# A two-helix minibinder against thymidylate kinase

The surface this binder covers on thymidylate kinase from Paenibacillaceae spans several helices, a short stretch of strand and neighbouring loops. It mixes exposed hydrophobic side chains with polar and acidic ones, and the 65-residue binder lays two helices across it. All structures and effects on binding described here come from computer prediction, not from laboratory measurement.

Target sequence: MIIISVEGIDASGKETQVNKLFLALKKKGHDVAVAGFPRYHTPIGQVLLGYFQGDISLTTEAVHMLLEADRQDFMEDILLYEETGCDFLILDRFTLSNLAFGVARGVDLDWLRGLAKKIRQPDLTFILDISAETSFNRKPERDILEMDEELQRRARVVYQTLARRLSDEEDRLIQVIDANTATPDEIHEVLMSHIETLYLGAQFPEVAAEE

Starting binder sequence: MSEEDKEEERIRKKIKILLQRAIASLKFRLENLGKYMSPEDYELLKAVLEYFENKYKRFKEEYES

This is the structural model for those sequences.
Amino acid sequence: MIIISVEGIDASGKETQVNKLFLALKKKGHDVAVAGFPRYHTPIGQVLLGYFQGDISLTTEAVHMLLEADRQDFMEDILLYEETGCDFLILDRFTLSNLAFGVARGVDLDWLRGLAKKIRQPDLTFILDISAETSFNRKPERDILEMDEELQRRARVVYQTLARRLSDEEDRLIQVIDANTATPDEIHEVLMSHIETLYLGAQFPEVAAEE
Amino acid sequence: MSEEDKEEERIRKKIKILLQRAIASLKFRLENLGKYMSPEDYELLKAVLEYFENKYKRFKEEYES
Repeated sequence: MIIISVEGIDASGKETQVNKLFLALKKKGHDVAVAGFPRYHTPIGQVLLGYFQGDISLTTEAVHMLLEADRQDFMEDILLYEETGCDFLILDRFTLSNLAFGVARGVDLDWLRGLAKKIRQPDLTFILDISAETSFNRKPERDILEMDEELQRRARVVYQTLARRLSDEEDRLIQVIDANTATPDEIHEVLMSHIETLYLGAQFPEVAAEE
Repeated sequence: MSEEDKEEERIRKKIKILLQRAIASLKFRLENLGKYMSPEDYELLKAVLEYFENKYKRFKEEYES
């Protein structure tokens, strides 16, 4: 099973791209699943929803612990998808969001990385890079964290830093995609090109080993 | 029951759980967060939900009739 995550600041087009990828891979005959984070329908997700809507108060570290607990609790579903023959699992945010927004809020990176140590990471991550200005122009109505333009600006910088650092330190495949001016269909074709390259490498290991 | 029949039943139960969880998650997002989505994103999410709902319907017709 190939796990793909789509990341970026708010209004970067993550959900659009996840859903386009799902439909395209299904049309190619693959068994495909999707998940979005936080999983707001779960008990953990309900606490996080209350926080993001401003209905409850939590400390910054408690929020980031709960965000990672939501991903950790999803490990059962990942195992079930593998056991049942899923080909692609496409994630709208995953552990990288917690790192990016946590660091942008002043939480220690090594502490945040420690929370994710037992979580299976995606095989391929796309960061849809937009400016904070583009983010706010696309989506004027927002939750409590989305309303903080400076937080979005800092999170964008952290995403770019993490793309380089985690690729080097954790041998992760992370692609930063410029999503400021490209159309949704143009972005989709770029993402599909990367996925097809990864899929061919999984089918033909000797071709992938040339790298 | 044969060991093969028991294993097929275990796999079917796992598929059912995953379909139910996927549908619950997508329905929640559509019903509670849909007001924050563009019309295009709303229709894409609805199309994804319809795929899982149809898959679950076919699963029930094949294995739970």

Each variant is built on the best design so far and compared with it. Edits always refer to binder residues.

## The middle of the first helix

The first variant is L18K. Binder L18 rests against D77, L80 and Y81 on a target helix. The predicted interface is far worse than that of the starting design, and the edit is dropped. The lysine still touches target L80 and Y81 and forms a hydrogen bond to T84, but it loses D77. A positive charge might seem suited to a site beside an aspartate, yet no salt bridge forms. The site probably favors the compact, branched hydrocarbon of leucine.

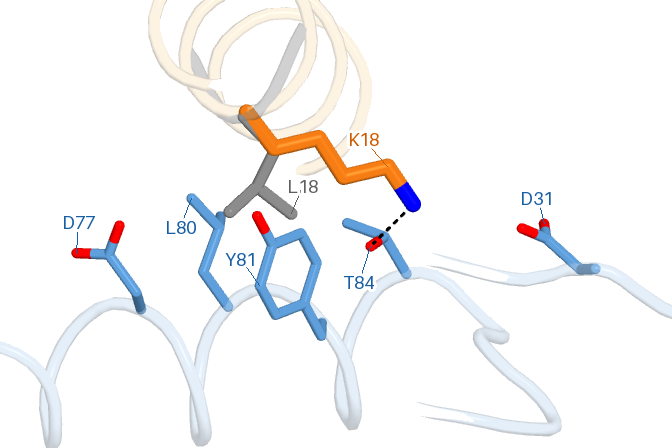
L18K near target D77, L80, Y81 and T84, with the old side chain in gray, the new one in orange and target residues in blue. The close-ups each come from a single predicted structure, whose polar contacts are dashed; only those that persist from model to model count as bonds in the text.

Next comes A22N+S25A. Binder A22 only grazes target Y81, and binder S25 is similarly marginal at target H41. In the prediction, this form performs about on a par with the starting design, which is retained. The asparagine hydrogen-bonds to Y81 and the alanine settles against H41. These new contacts bring no clear net benefit, perhaps because an exposed hydrogen bond largely replaces one made with water.

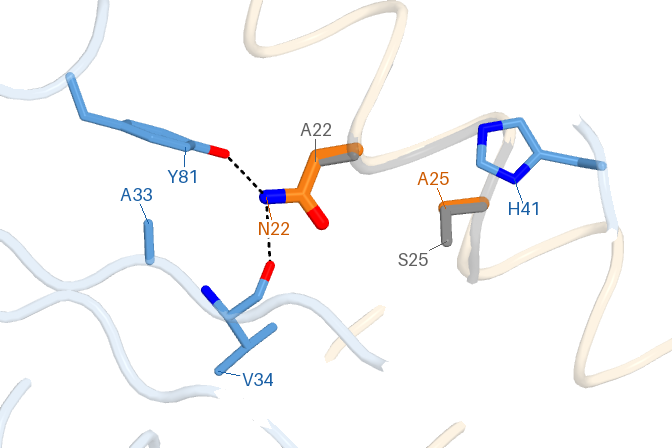
A22N+S25A with target A33, V34, H41 and Y81.

## Charged and nonpolar contacts along both helices

R21K+F28M+F52D alters three contacts at once. Binder R21 forms salt bridges with target E76 and D77, binder F28 lies against target Y40, H41 and L49, and binder F52 meets target F22 and V34. Carrying these edits, the binder is predicted to bind far worse, and none is kept. It can no longer be placed reliably on the target, so its new contacts are unknown. Lysine offers fewer hydrogen-bond donors than arginine, methionine lacks a flat ring, and aspartate brings charge to a nonpolar patch. Any of these could contribute.

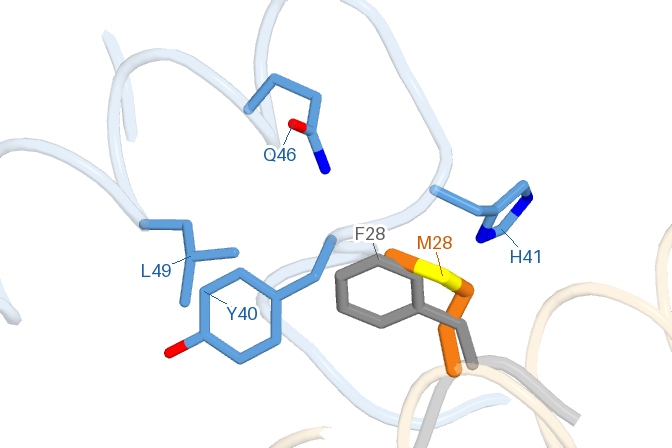
F28M with target Y40, H41, Q46 and L49.

In R21A+Y36A+V48E, the edits replace the arginine paired with target E76 and D77, a tyrosine that brushes target K139 and E141, and a valine that sits against target N19 and F22. The combination greatly destabilizes the modelled complex and is set aside. The binder adopts a different pose, in which its A21 only skims target H41 and its A36 has no consistent partner. Binder E48 touches target F22 and forms a salt bridge with target K26. That new pair evidently does not make up for what is lost, although the shifted pose obscures each edit's role.

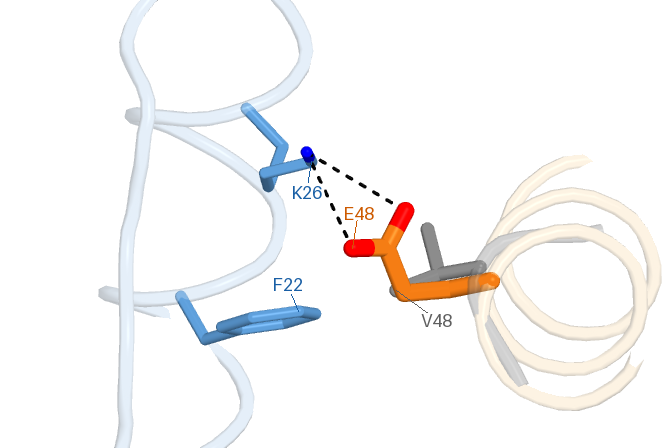
V48E with target F22 and K26, with the old binder laid onto the new pose.

L18N+L45Q exchanges two leucines for amides. Binder L18 contacts target D77, L80 and Y81, whereas binder L45 has only faint contact with target E15 and N19. The computed interface is worse than that of the best design so far, so both leucines stay. Binder N18 keeps L80 and Y81 but loses D77, as lysine did. Binder Q45 hydrogen-bonds to target N19, and binder A47 gains contact with target L23. Poorer packing at position 18 is a plausible cause, though the two edits cannot be separated.

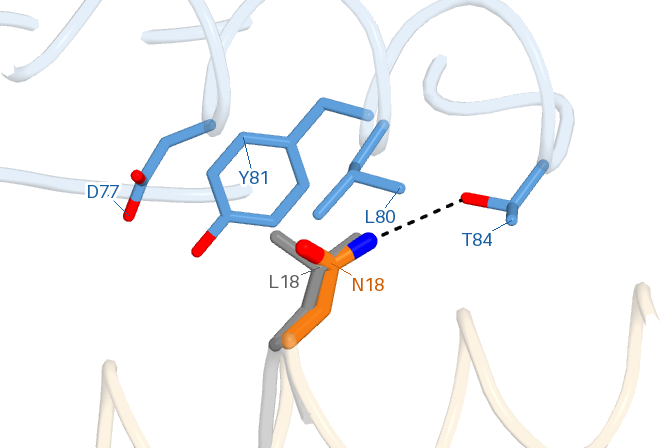
L18N with target D77, L80, Y81 and T84.

L18H changes that same leucine alone, again at target D77, L80 and Y81. This form is expected to perform far worse than the best design so far and is discarded. No dependable bound arrangement emerges. Histidine is flat and polar, and it probably cannot reproduce the fit of leucine. Together with L18K, this shows that a single substitution here can undermine the whole predicted interface.

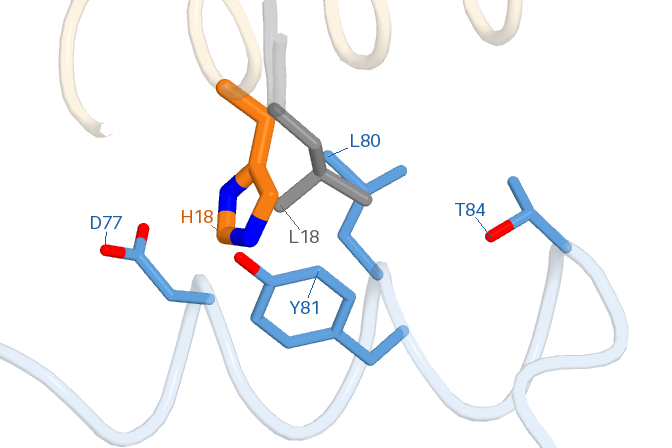
L18H with target D77, L80, Y81 and T84.

The next variant is A24N+R29H. Binder A24 lies just within reach of target H41, and binder R29 forms a salt bridge with target E15. With these edits the binder is predicted to bind far worse, and the starting design remains the best so far. The binder's position on the target becomes uncertain. Histidine is shorter than arginine and mostly uncharged at neutral pH, so loss of the salt bridge is a reasonable explanation. Crowding by the new asparagine is also possible.

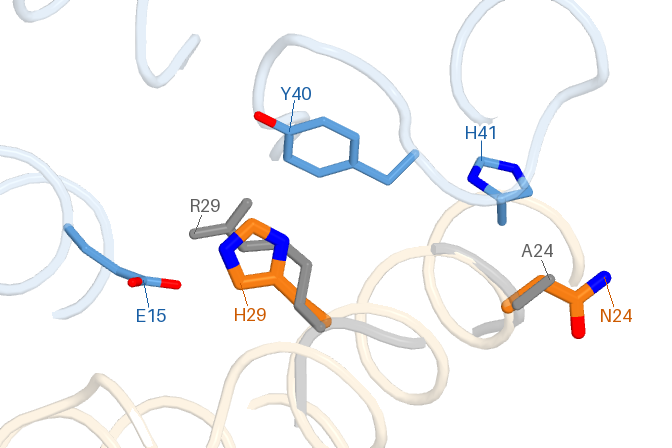
A24N+R29H with target E15, Y40 and H41, with the variant laid onto the earlier design's pose.

R29F+Y36R+L44V also replaces the arginine that pairs with target E15. In addition, it changes binder Y36, at the fringe of target K139 and E141, and binder L44, which lies across target T16, N19 and K20. The edits strongly destabilize the predicted complex and are not carried forward. Again, no trustworthy placement is found. Phenylalanine cannot form a salt bridge, and valine is shorter than leucine and less favorable in a helix. Both variants lacking binder R29 fare badly, but neither isolates it.

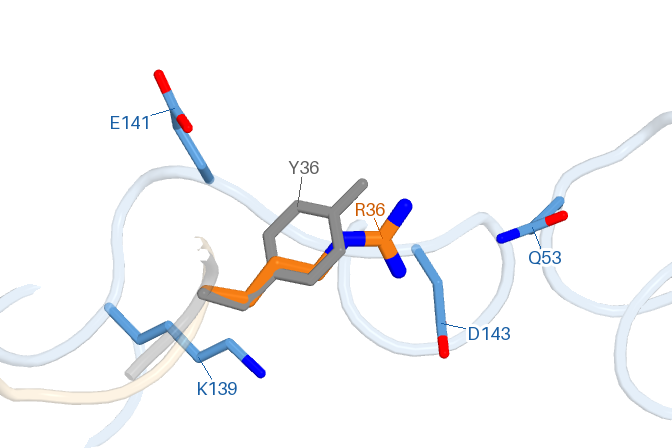
Y36R with target Q53, K139, E141 and D143, with the variant laid onto the earlier design's pose.

## The target strand and the loop beyond it

A22Q is a single edit of the alanine that grazes target Y81. The predicted interface is better than that of the starting design, and this variant becomes the best design so far. The glutamine hydrogen-bonds to target Y81, rests against target V34 and forms another hydrogen bond with the V34 backbone. It thus links a helix and a strand of the target. Asparagine, tried earlier alongside S25A, reached only Y81, so the extra methylene group of glutamine probably supplies the necessary length.

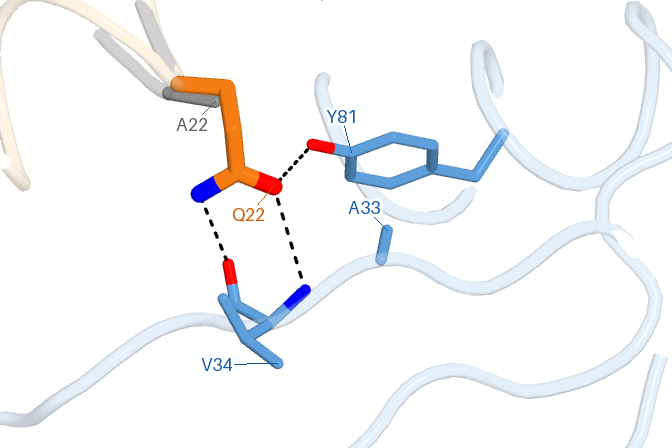
A22Q with target A33, V34 and Y81.

L18H+Q22I+D41G replaces that glutamine, with its bonds to target V34 and Y81. It also replaces the leucine at target D77, L80 and Y81, and binder D41, which hydrogen-bonds to target T16. This form performs far worse in the prediction, and the A22Q design stands. The binder has no well-defined position on the target. Isoleucine and glycine cannot make the former side-chain hydrogen bonds. However, L18H alone was already very damaging, so the result says little about the other two edits.

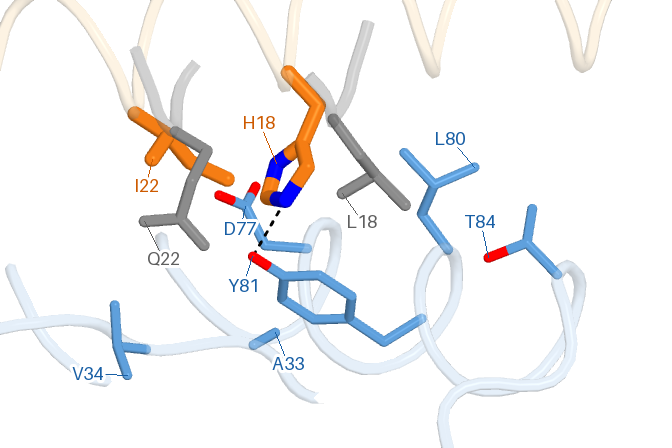
L18H and Q22I with target A33, V34, D77, L80, Y81 and T84.

In S25A+F28Y, the serine being replaced has slight contact with target H41, and the phenylalanine lies against target Y40, H41 and L49. Carrying this pair, the binder is predicted to bind better, and both edits join A22Q. Binder A25 remains marginal at H41. Binder Y28 keeps its ring against Y40 and H41, gives up L49 and hydrogen-bonds to target Q46. Adding a hydroxyl while preserving the aromatic contact is a likely source of the gain. Alanine also favors a helix more than serine does, so the credit may be shared.

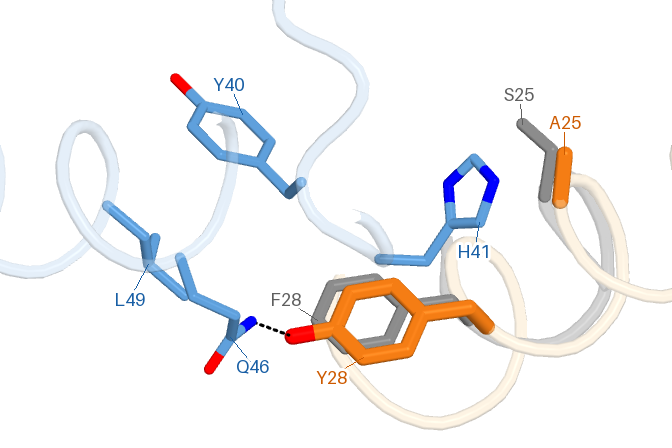
S25A+F28Y with target Y40, H41, Q46 and L49.

## Across the interface, from rim to centre

I11Q+L33F+K55E changes three outlying positions. Binder I11 just reaches target E83 and T84, and binder L33 leans on target Y40. Binder K55 forms a salt bridge with target D31 but also lies near the positive target K26. The trio stabilizes the modelled complex and is carried forward.

Binder Q11 now hydrogen-bonds to the backbone of target E83, binder F33 keeps the Y40 contact, and binder K14 gains contact with target T84. Binder R29 loses its packing against target E15 while keeping the salt bridge, and binder L44 loses target T16. Binder E55 escapes the repulsion from K26 but sits near the negative D31, with no salt bridge. The new hydrogen bond and the larger aromatic side chain may help, but the contacts suggest no benefit from the charge reversal.

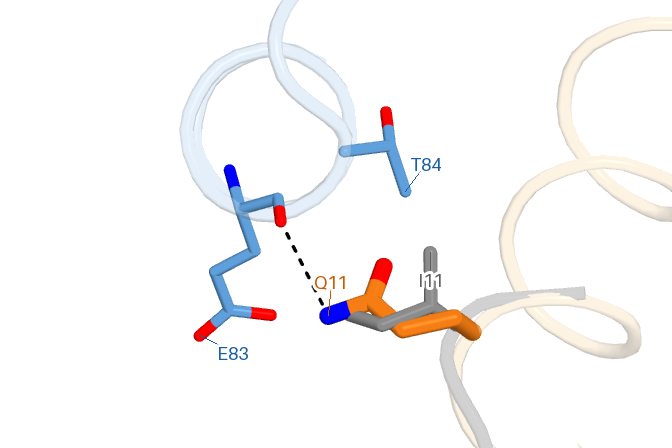
I11Q with target E83 and T84.

L18I+R29N+V48Q follows. Binder L18 contacts target D77, L80 and Y81, binder R29 pairs with target E15, and binder V48 now rests on target N19, F22 and L23. The computed interface is far worse than that of the best design so far, and the edits are rejected.

Binder I18 loses D77, and binder N29 has no lasting target contact. Binder Q48 hydrogen-bonds to N19 and touches target F22 and V34, but leaves L23. Elsewhere, binder K14, A25 and F33 gain contacts, while binder Q22, L44 and A47 lose packing against target V34, K20 and L23, respectively. Isoleucine is as hydrophobic as leucine but branches closer to the backbone, so shape may matter at position 18. The lost salt bridge could matter just as much.

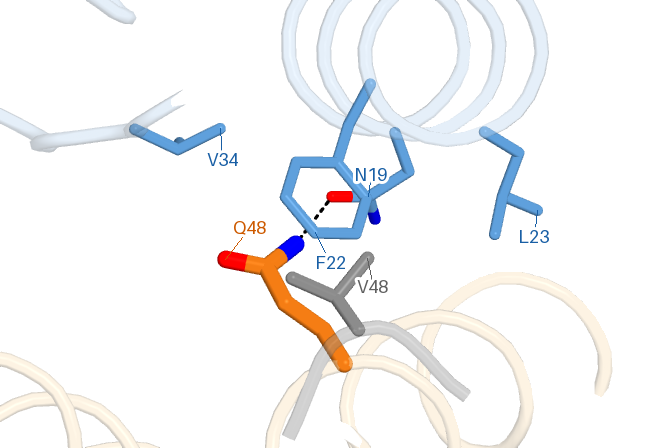
V48Q with target N19, F22, L23 and V34.

In K14L+Y28F+F52Y, the lysine being replaced lies along target L80 and T84 and forms a salt bridge with target E83. Binder Y28 contacts target Y40, H41 and Q46, and binder F52 touches target F22. This form is predicted to perform worse than the best design so far and is not kept.

Binder L14 contacts L80, E83 and T84, while binder R10 takes over the salt bridge to E83. Binder F28 keeps Y40 and H41 but cannot hydrogen-bond to Q46. Binder Y52 keeps F22 and bonds to the backbone of target V32, and binder L44 regains target T16. The decline is consistent with a useful hydroxyl at position 28, though the other edits may also be responsible.

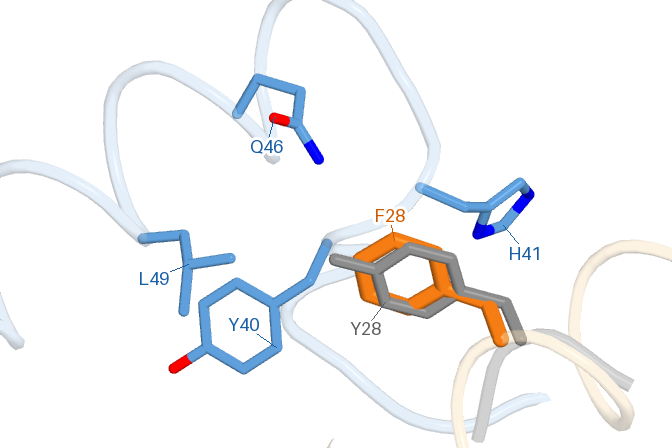
Y28F with target Y40, H41, Q46 and L49.

A25Y puts a large ring in place of the alanine that skims target H41. With this edit, the binder is expected to bind about as well as the best design so far, and the alanine stays. The tyrosine spreads over target V34, A35, G36 and H41 and hydrogen-bonds to the G36 backbone. Binder D41 also gains packing against target T16. The added contacts do not explain the unchanged outcome, but they show that this position has room for a large side chain.

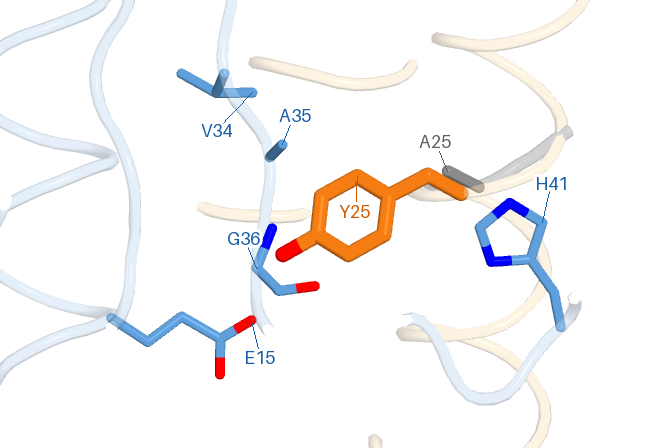
A25Y with target E15, V34, A35, G36 and H41.

## The complete interface

The best design overall carries I11Q+A22Q+S25A+F28Y+L33F+K55E. It is predicted to bind far better than the starting design, and its interface is modelled with confidence.

Final binder sequence: MSEEDKEEERQRKKIKILLQRQIAALKYRLENFGKYMSPEDYELLKAVLEYFENEYKRFKEEYES

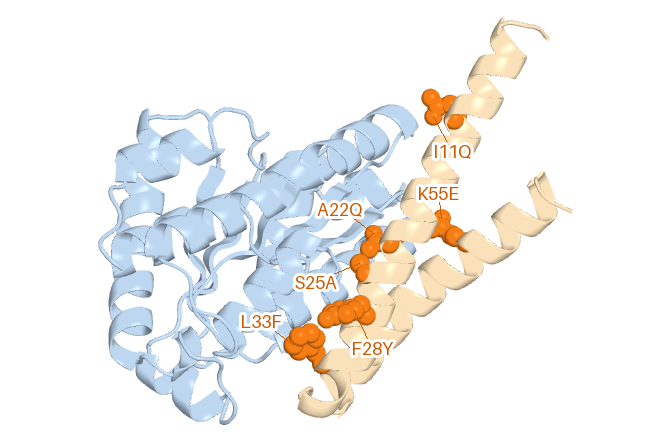
The whole final complex, with the target in pale blue, the binder in pale orange and the side chains that differ from the start as orange spheres.

The predictions favor leucine at binder position 18, against target D77, L80 and Y81, and glutamine at position 22, where it reaches both Y81 and the V34 backbone. These preferences are the best supported, because single edits test them. Lysine and histidine are the clearest things to avoid at position 18, and variants containing asparagine or isoleucine there also fare poorly.

On evidence from combined edits, the predictions favor arginines at binder positions 21 and 29, facing target E76 and D77 on one side and E15 on the other. They also favor tyrosine at position 28, with its ring against target Y40 and H41 and its hydroxyl at Q46. On the second helix, the favored designs keep nonpolar and aromatic side chains at positions 44, 48, 51 and 52, over the target helix that bears K20, F22 and L23. Variants with an acidic residue at 48 or 52 do badly, though always in company with other edits.

At the rim, binder Q11, K14 and F33 suit target E83, T84 and Y40 in the model, without proof of their individual value. Position 25 accepts a small or a large side chain. Overall, the predictions favor adding hydrogen bonds from lightly engaged positions, and they disfavor gaining them at the expense of established nonpolar packing or the arginine salt bridges.